The target was a YbhB/YbcL family Raf kinase inhibitor-like protein from Actinomycetes.

Target sequence: MTYDPYALAFPAPAFTVTSKDFTDGGALPDSAYQPRNESPELSWGPLPEGTRSLVVTAFDADAPIPGGLWHWAVKDIPATLNGLAHGAGAGTALVNDLGSTGYAGVNPPPGTGTHRLFICVTALAVASLELPEGASRALLNITLIPHTLGRAIIIGTSTPR

Starting minibinder sequence: HLTEAQENQLAIEDLNEVRKPLAYIVSLLLRAMKKELSPKGRKETIEKTEREIKKFRKRIRGLSEKGRQFFNQILDMIEGFIEEIKNQ

The predicted pose of the binder on its target:
Amino acid sequence: MTYDPYALAFPAPAFTVTSKDFTDGGALPDSAYQPRNESPELSWGPLPEGTRSLVVTAFDADAPIPGGLWHWAVKDIPATLNGLAHGAGAGTALVNDLGSTGYAGVNPPPGTGTHRLFICVTALAVASLELPEGASRALLNITLIPHTLGRAIIIGTSTPR
Amino acid sequence: HLTEAQENQLAIEDLNEVRKPLAYIVSLLLRAMKKELSPKGRKETIEKTEREIKKFRKRIRGLSEKGRQFFNQILDMIEGFIEEIKNQ
Repeated sequence: MTYDPYALAFPAPAFTVTSKDFTDGGALPDSAYQPRNESPELSWGPLPEGTRSLVVTAFDADAPIPGGLWHWAVKDIPATLNGLAHGAGAGTALVNDLGSTGYAGVNPPPGTGTHRLFICVTALAVASLELPEGASRALLNITLIPHTLGRAIIIGTSTPR
Repeated sequence: HLTEAQENQLAIEDLNEVRKPLAYIVSLLLRAMKKELSPKGRKETIEKTEREIKKFRKRIRGLSEKGRQFFNQILDMIEGFIEEIKNQ
């Protein structure tokens, strides 16, 4: 049985996200692994009408710990952007679960099989999302709900190296 | 007898109906969590949040079943954050 971390999420209208660096459901590039830690290129759209900003998150649903592992969280990405270049920053990067700011590369432990990295682009009706310093990923995701206009998901896989 | 897709669409429409009051409740929670807020200010913000949650639970009674279930669950989670703040 395949666990879907978005199965219980509040339903949102879908839009499209793709990557030049990997195909949906396909293997992440070496650049997206530790120690390179380069975020994949993303292209998205068309955005729902009224979108003022975006949030990008990356969540390893198959990490061998309860609650998974958040590799990336960025808020306040301008709605004028149709994507992020490979390794590029935009908006306000938040601290990831590995303790750094921005994107932290995948590094699945030996014997844990294939991990799915859920990269989610959330379109928001506000230009900036207010969060307290050090906000948990749970608080981020609760705060998104009233502002969410749409959601796009692309999945990249990683395997132990 | 609704399909899952039809239920999801009704819940999406429900969110559109209640975005502003839900956004307000979330903003009150975030204010109550601010480190620099005085004890008196925090207490007043928590009380306001609790009043707004009660009003919101009444407001959603007319929404779809899936919408009501989801919003009540989100409000329960928000109340959990509020209880944690009170214990600090």

All structures and effects on binding described here were computed predictions, and none was measured.

The first variant, Arg19Tyr in the binder's first helix, was predicted to impair binding severely. Arg19 had formed hydrogen bonds to the backbone of target Pro146 and Thr148, whereas with tyrosine the binder could not be placed reliably on the target. Arginine's long, flexible side chain can deliver hydrogen-bond donors to backbone carbonyls, a job that a rigid aromatic ring probably could not take over. The starting design was retained.

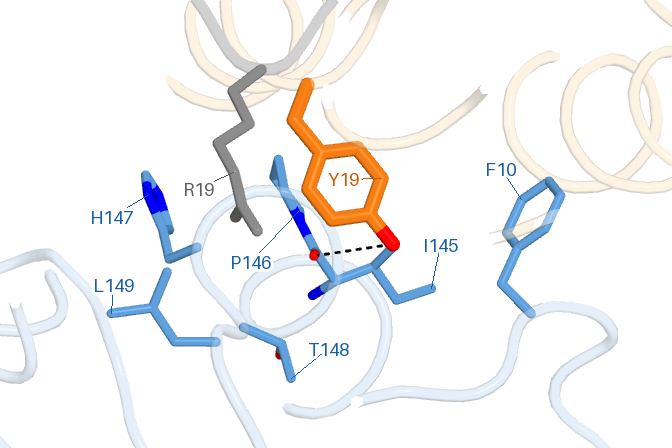
Binder Arg19Tyr, with the old side chain in gray, the new one in orange and target residues, including Pro146 and Thr148, in blue. These views use one predicted model apiece and draw its polar contacts as dashes; some don't hold up in repeat predictions, and the text doesn't count them.

Phe70Lys, in the binder's third helix, was predicted to improve binding. The phenylalanine had rested against target Phe10 and Ile145. Lysine gave up Ile145 but stayed against Phe10 and added a hydrogen bond to the backbone of target Leu8, while binder Ile74 also came into contact with Phe10. Lysine may have suited this spot because its hydrocarbon stem could cover the ring while its amino group reached a polar partner. This variant became the best design so far.

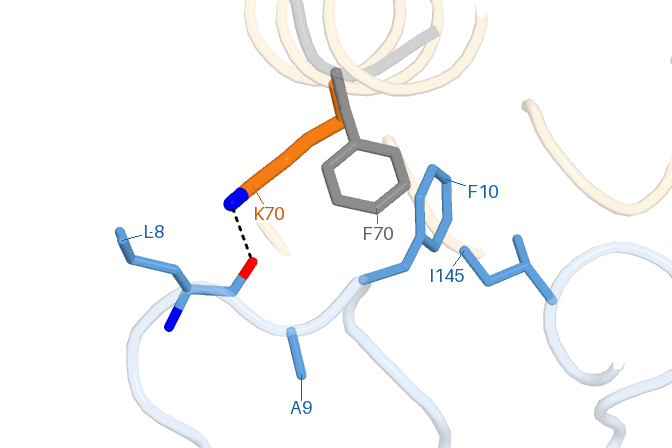
Binder Phe70Lys beside target Leu8, Ala9, Phe10 and Ile145.

On that background, Leu22Tyr in the first helix was predicted to impair binding. Leucine had touched target Pro146, and tyrosine reached Ile145 as well, but binder Ile74 lost its new contact with target Phe10. The larger ring may have crowded a patch shared with the third helix, and Leu22 was kept.

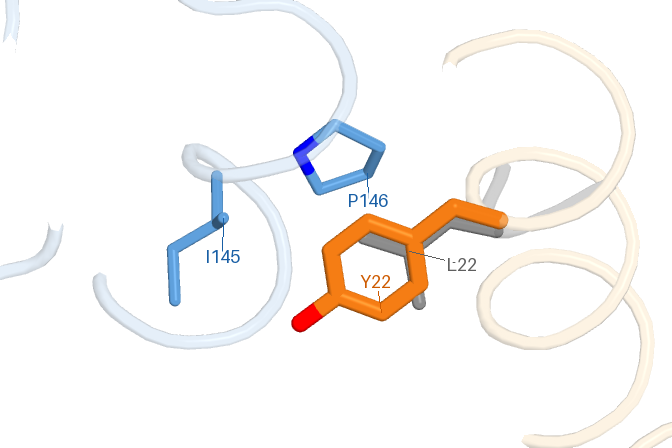
Binder Leu22Tyr with target Ile145 and Pro146.

The replacement Leu30Lys, farther along the first helix, also impaired predicted binding and was dropped. Leucine had lain against target Glu130, Pro132 and Leu139. Lysine kept Pro132 and Leu139, reached target Thr143 and hydrogen-bonded to the Glu130 backbone. One turn away, binder Val26 lost target Pro146 and picked up Ile142, suggesting that the new bond came at the price of a less favorable seating of the helix.

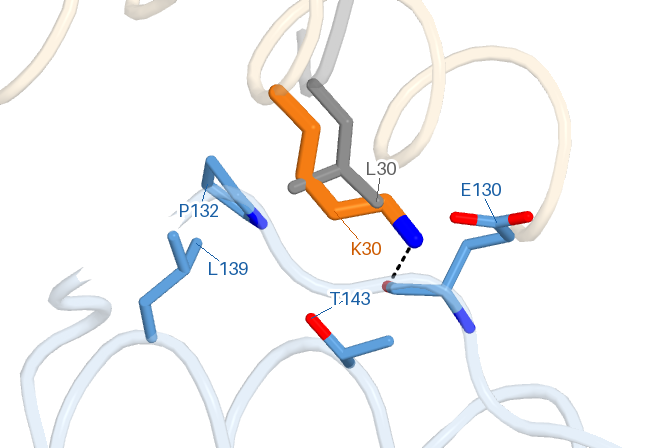
Binder Leu30Lys among target Glu130, Pro132, Leu139 and Thr143.

With Arg19Gln, binding was predicted to be impaired relative to the best design so far. Glutamine preserved the hydrogen bond to the backbone of target Pro146 but not the one to Thr148, and binder Ala11 lost touch with target Phe10. The shorter, neutral amide apparently supplied only part of what the guanidinium group had offered this stretch of backbone. Arg19 stayed.

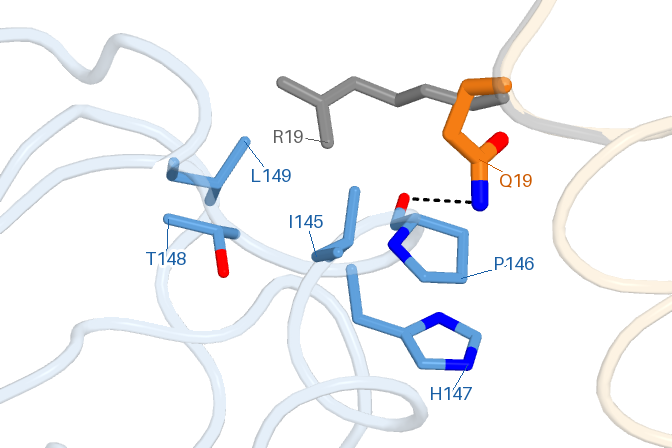
Binder Arg19Gln alongside the target segment from Ile145 to Leu149.

Met77Ile, in the third helix, left predicted binding essentially unchanged. Either side chain met target Ile142, so a branched hydrophobic residue seemed to serve as well as a flexible one. Binder Phe81 gained a contact with target Leu139 without evident benefit, and the replacement was not carried forward.

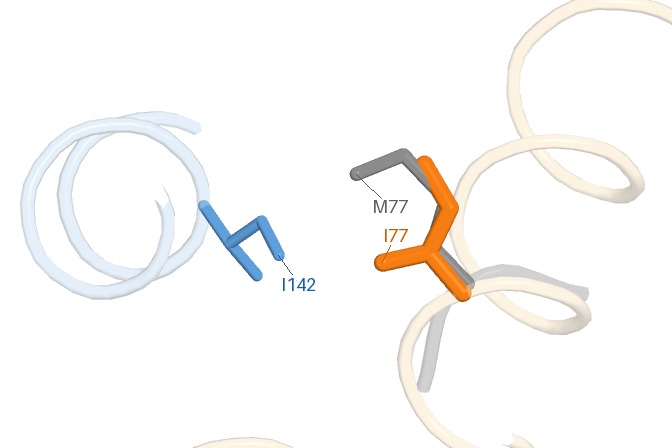
Binder Met77Ile next to target Ile142.

Leu30Phe was predicted to impair binding. The ring retained leucine's contacts with target Glu130, Pro132 and Leu139 and extended to Leu131 and Thr143, while binder Phe81 reached target Leu139. As with lysine at this position, however, binder Val26 came away from target Pro146. Since phenylalanine is uncharged, the shared problem was more plausibly size or shape than charge. Leucine remained in place.

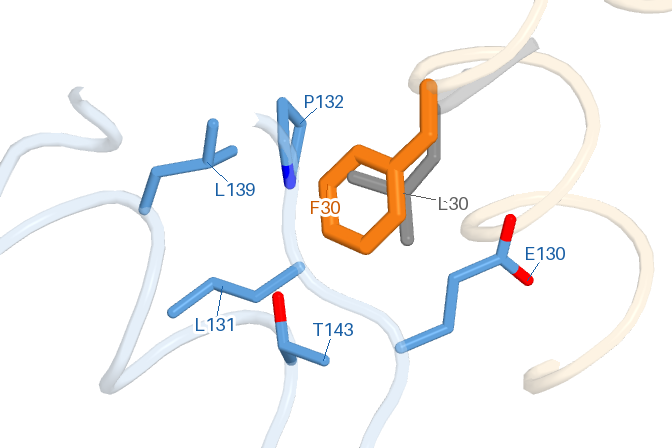
Binder Leu30Phe with target Glu130, Leu131, Pro132, Leu139 and Thr143.

The Leu30Arg variant likewise impaired binding in the prediction. Arginine touched the same target residues as phenylalanine and formed both a salt bridge with target Glu130 and a hydrogen bond to its backbone. Elsewhere, binder Val26 and Ile78 gained target Ile142, and binder Leu29 gained target Leu139. Yet Val26 again lost target Pro146. Every replacement of Leu30 had thus reached target Thr143 and separated Val26 from Pro146, which suggested that larger side chains disturbed the fit more than their added contacts could repay. This one was discarded too.

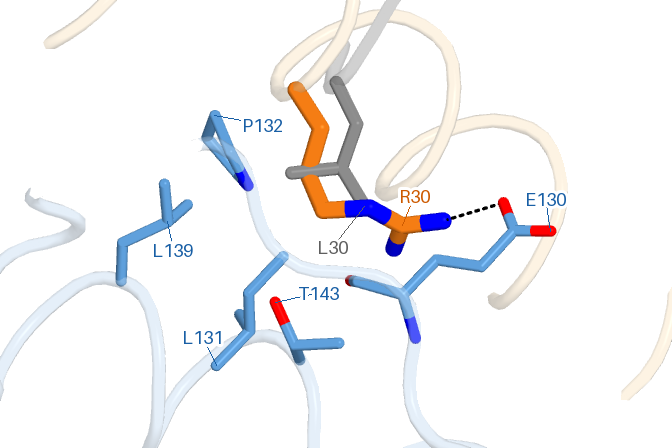
Binder Leu30Arg near target Glu130, Leu131, Pro132, Leu139 and Thr143.

Ile74Thr, in the third helix, was predicted to improve binding. Isoleucine had spanned target Phe10 and Ile145, whereas the smaller threonine touched only Ile145. Binder Phe81 gained target Leu139, and binder Ala11 lost target Phe10. These contacts did not readily explain the gain, as the new hydroxyl showed no hydrogen bond to the target, though less bulk may have let the helix settle better. The best design so far now carried both Phe70Lys and Ile74Thr.

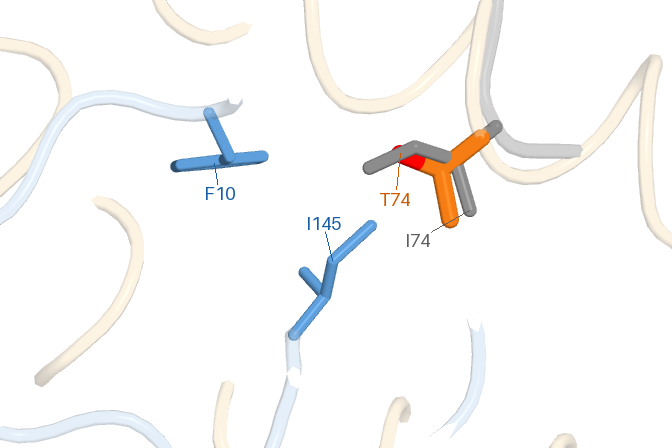
Binder Ile74Thr with target Phe10 and Ile145.

Against this new background, Lys34Arg in the loop after the first helix made no appreciable difference to predicted binding. Lysine had only grazed target Glu130, and arginine formed a salt bridge with it. Ion pairs at the edge of an interface often yield little because water competes for both charges, which may have been the case here. The replacement was not adopted.

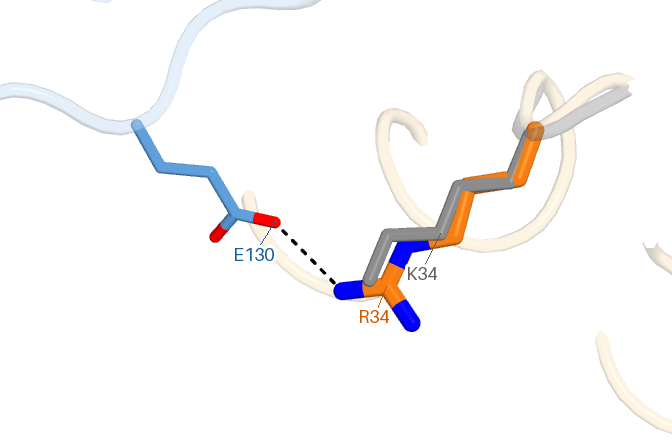
Binder Lys34Arg and target Glu130.

Lys43Arg, in the binder's second helix, was predicted to be neutral for binding. Neither side chain made lasting contact with the target, and the exchange preserved the positive charge, so there was little reason for the interface to respond. Lys43 was retained.

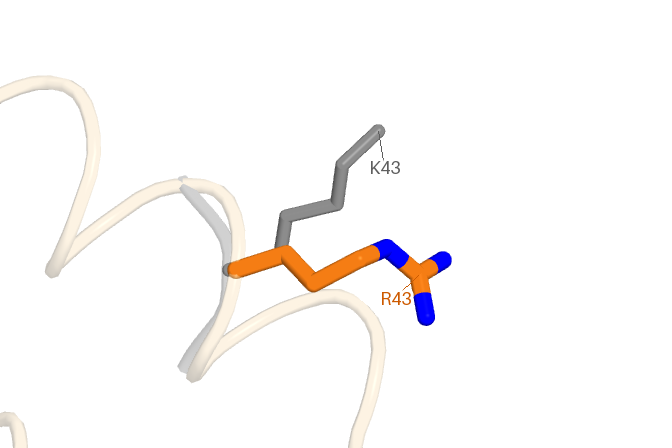
Binder Lys43Arg, with no target residue near enough to be drawn.

Ile12Met, early in the first helix, was predicted to impair binding. Both residues lay along target Pro11, Ala12 and Pro13, and the variant even added a contact between binder Ile78 and target Ile142, so the contacts did not account for the loss. Possibly the branched, less mobile isoleucine matched this proline-rich stretch more closely than methionine could. The best design so far kept Ile12.

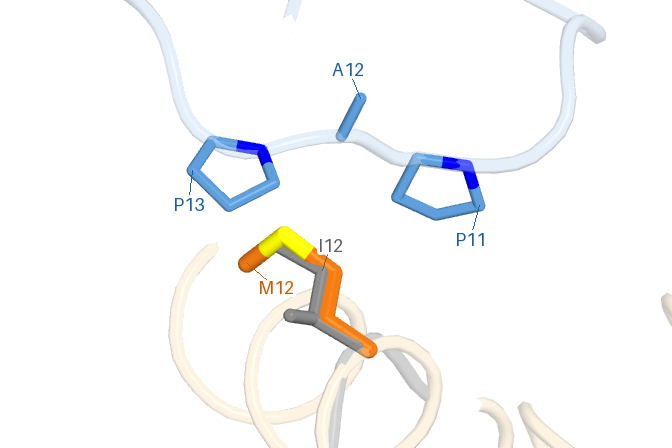
Binder Ile12Met beside target Pro11, Ala12 and Pro13.

After Glu17Ile, also in the first helix, predicted binding stayed about the same. The position had no persistent target partner as either glutamate or isoleucine. That probably explained why trading a charge for a hydrophobic group mattered so little, even on a helix central to the interface. The variant was set aside.

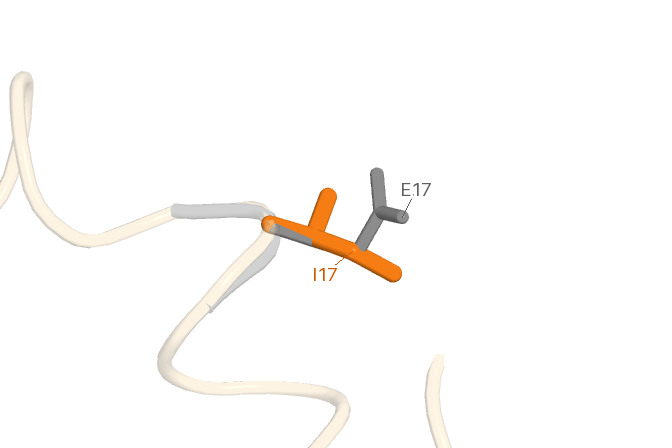
Binder Glu17Ile, shown without target residues because none lay close enough.

Lys70Arg was predicted to impair binding. In the best design so far, Lys70 hydrogen-bonded to the backbone of target Leu8 and leaned on Phe10 and, by this stage, Pro11. Arginine reproduced all of these interactions, leaving the cause unclear. Since lysine had also outperformed phenylalanine here, the site may have preferred a slim chain with a compact tip to a broad, flat group. Lysine was kept.

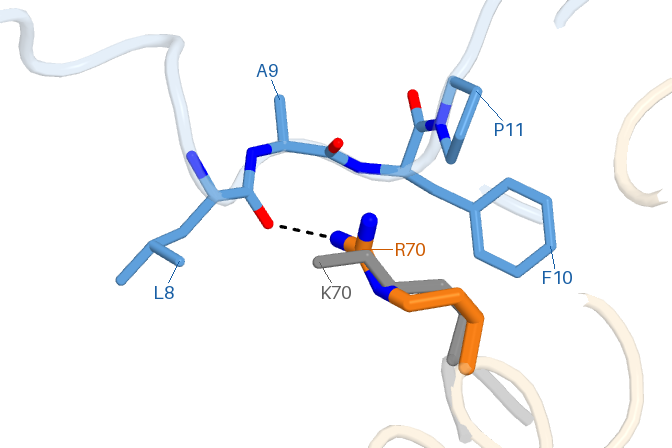
Binder Lys70Arg with target Leu8, Ala9, Phe10 and Pro11.

Near the start of the binder's first helix, Asn8Val impaired predicted binding and was not taken forward. Valine touched target Pro11 just as asparagine had, so no lost contact explained the result. Its branched shape may have fitted the proline less well, or a polar amide may have been better suited to this end of the interface.

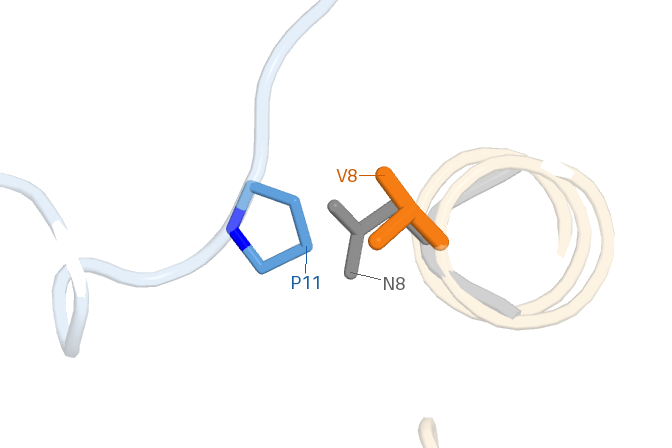
Binder Asn8Val next to target Pro11.

Met77Leu was predicted neither to improve nor to impair binding. Leucine took over methionine's contact with target Ile142, which binder Ile78 now also reached. Together with the earlier isoleucine variant, this suggested that the position tolerated aliphatic side chains of differing shape. Met77 remained.

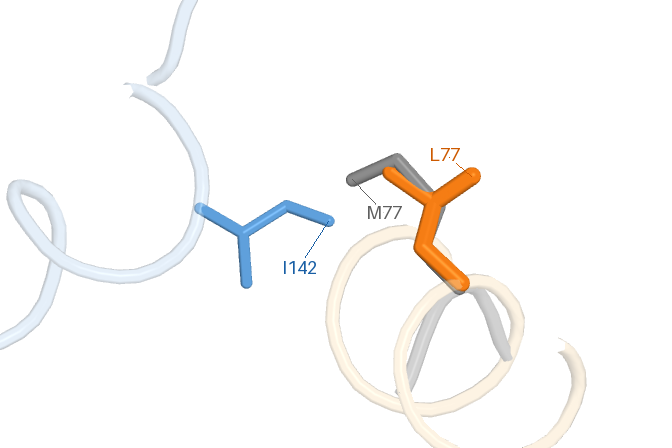
Binder Met77Leu beside target Ile142.

The binder replacement Asn8Gly was predicted to impair binding. Asparagine had rested on target Pro11, which glycine, lacking a side chain, scarcely reached. Glycine also tends to loosen helices, and either effect could have contributed. Because valine had kept the contact and still fared worse, merely touching Pro11 seemed insufficient, and Asn8 was retained.

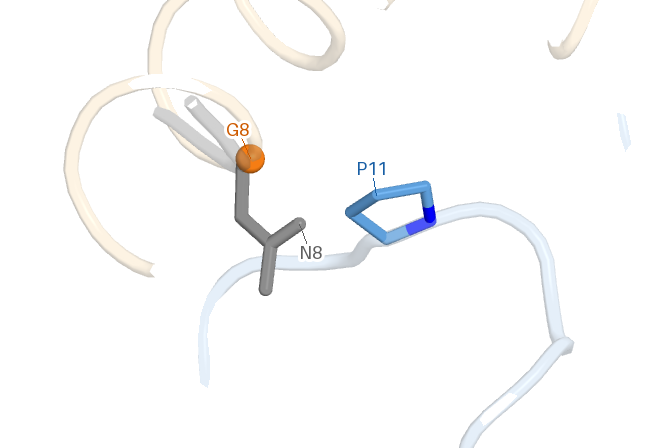
Binder Asn8Gly with target Pro11.

The best design overall combined Phe70Lys and Ile74Thr and was predicted to bind far better than the starting design, with a confidently modelled interface.

Final sequence: HLTEAQENQLAIEDLNEVRKPLAYIVSLLLRAMKKELSPKGRKETIEKTEREIKKFRKRIRGLSEKGRQKFNQTLDMIEGFIEEIKNQ

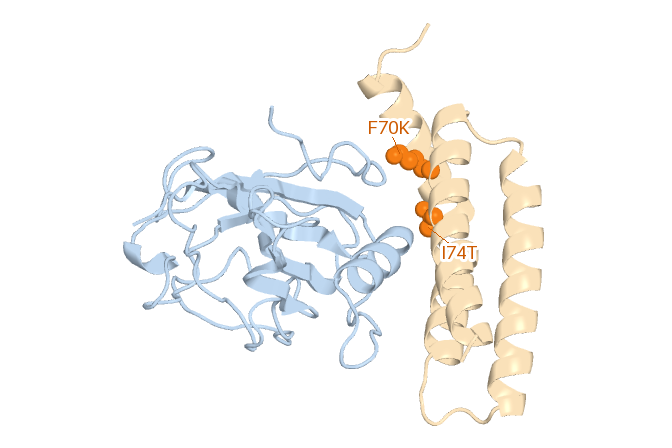
The whole final complex, with the target in pale blue, the binder in pale orange and the side chains from Phe70Lys and Ile74Thr as orange spheres.

Overall, the predictions favored a binder whose first and third helices laid a mostly hydrophobic face over the target's Phe10 to Pro13 loop and its Leu139 to Pro146 helical surface, with long polar side chains reaching the target backbone. Binder position 19 did best as arginine, bonded to target Pro146 and Thr148. Position 70 did best as lysine, bonded to target Leu8 while lying across Phe10 and Pro11.

Among the binder residues compared, the preferred ones were asparagine at 8 and isoleucine at 12 against the target's Pro11 region, leucine at 22 against Pro146, leucine at 30 against Pro132 and Leu139, and the small threonine at 74 against Ile145. Binder position 77 accepted methionine, isoleucine or leucine against target Ile142. Binder Ala11, Leu15, Ala23, Val26, Met33, Phe71 and Phe81 completed the hydrophobic face, but their preferences were not tested.

The predictions argued against shortening Arg19 or making it aromatic, enlarging Leu22 or Leu30, and assuming that similar residues were interchangeable at binder positions 12 and 70. Replacements away from the interface and a peripheral salt bridge to target Glu130 brought no predicted gain. The fit of each side chain appeared to matter more than how much of the target it touched.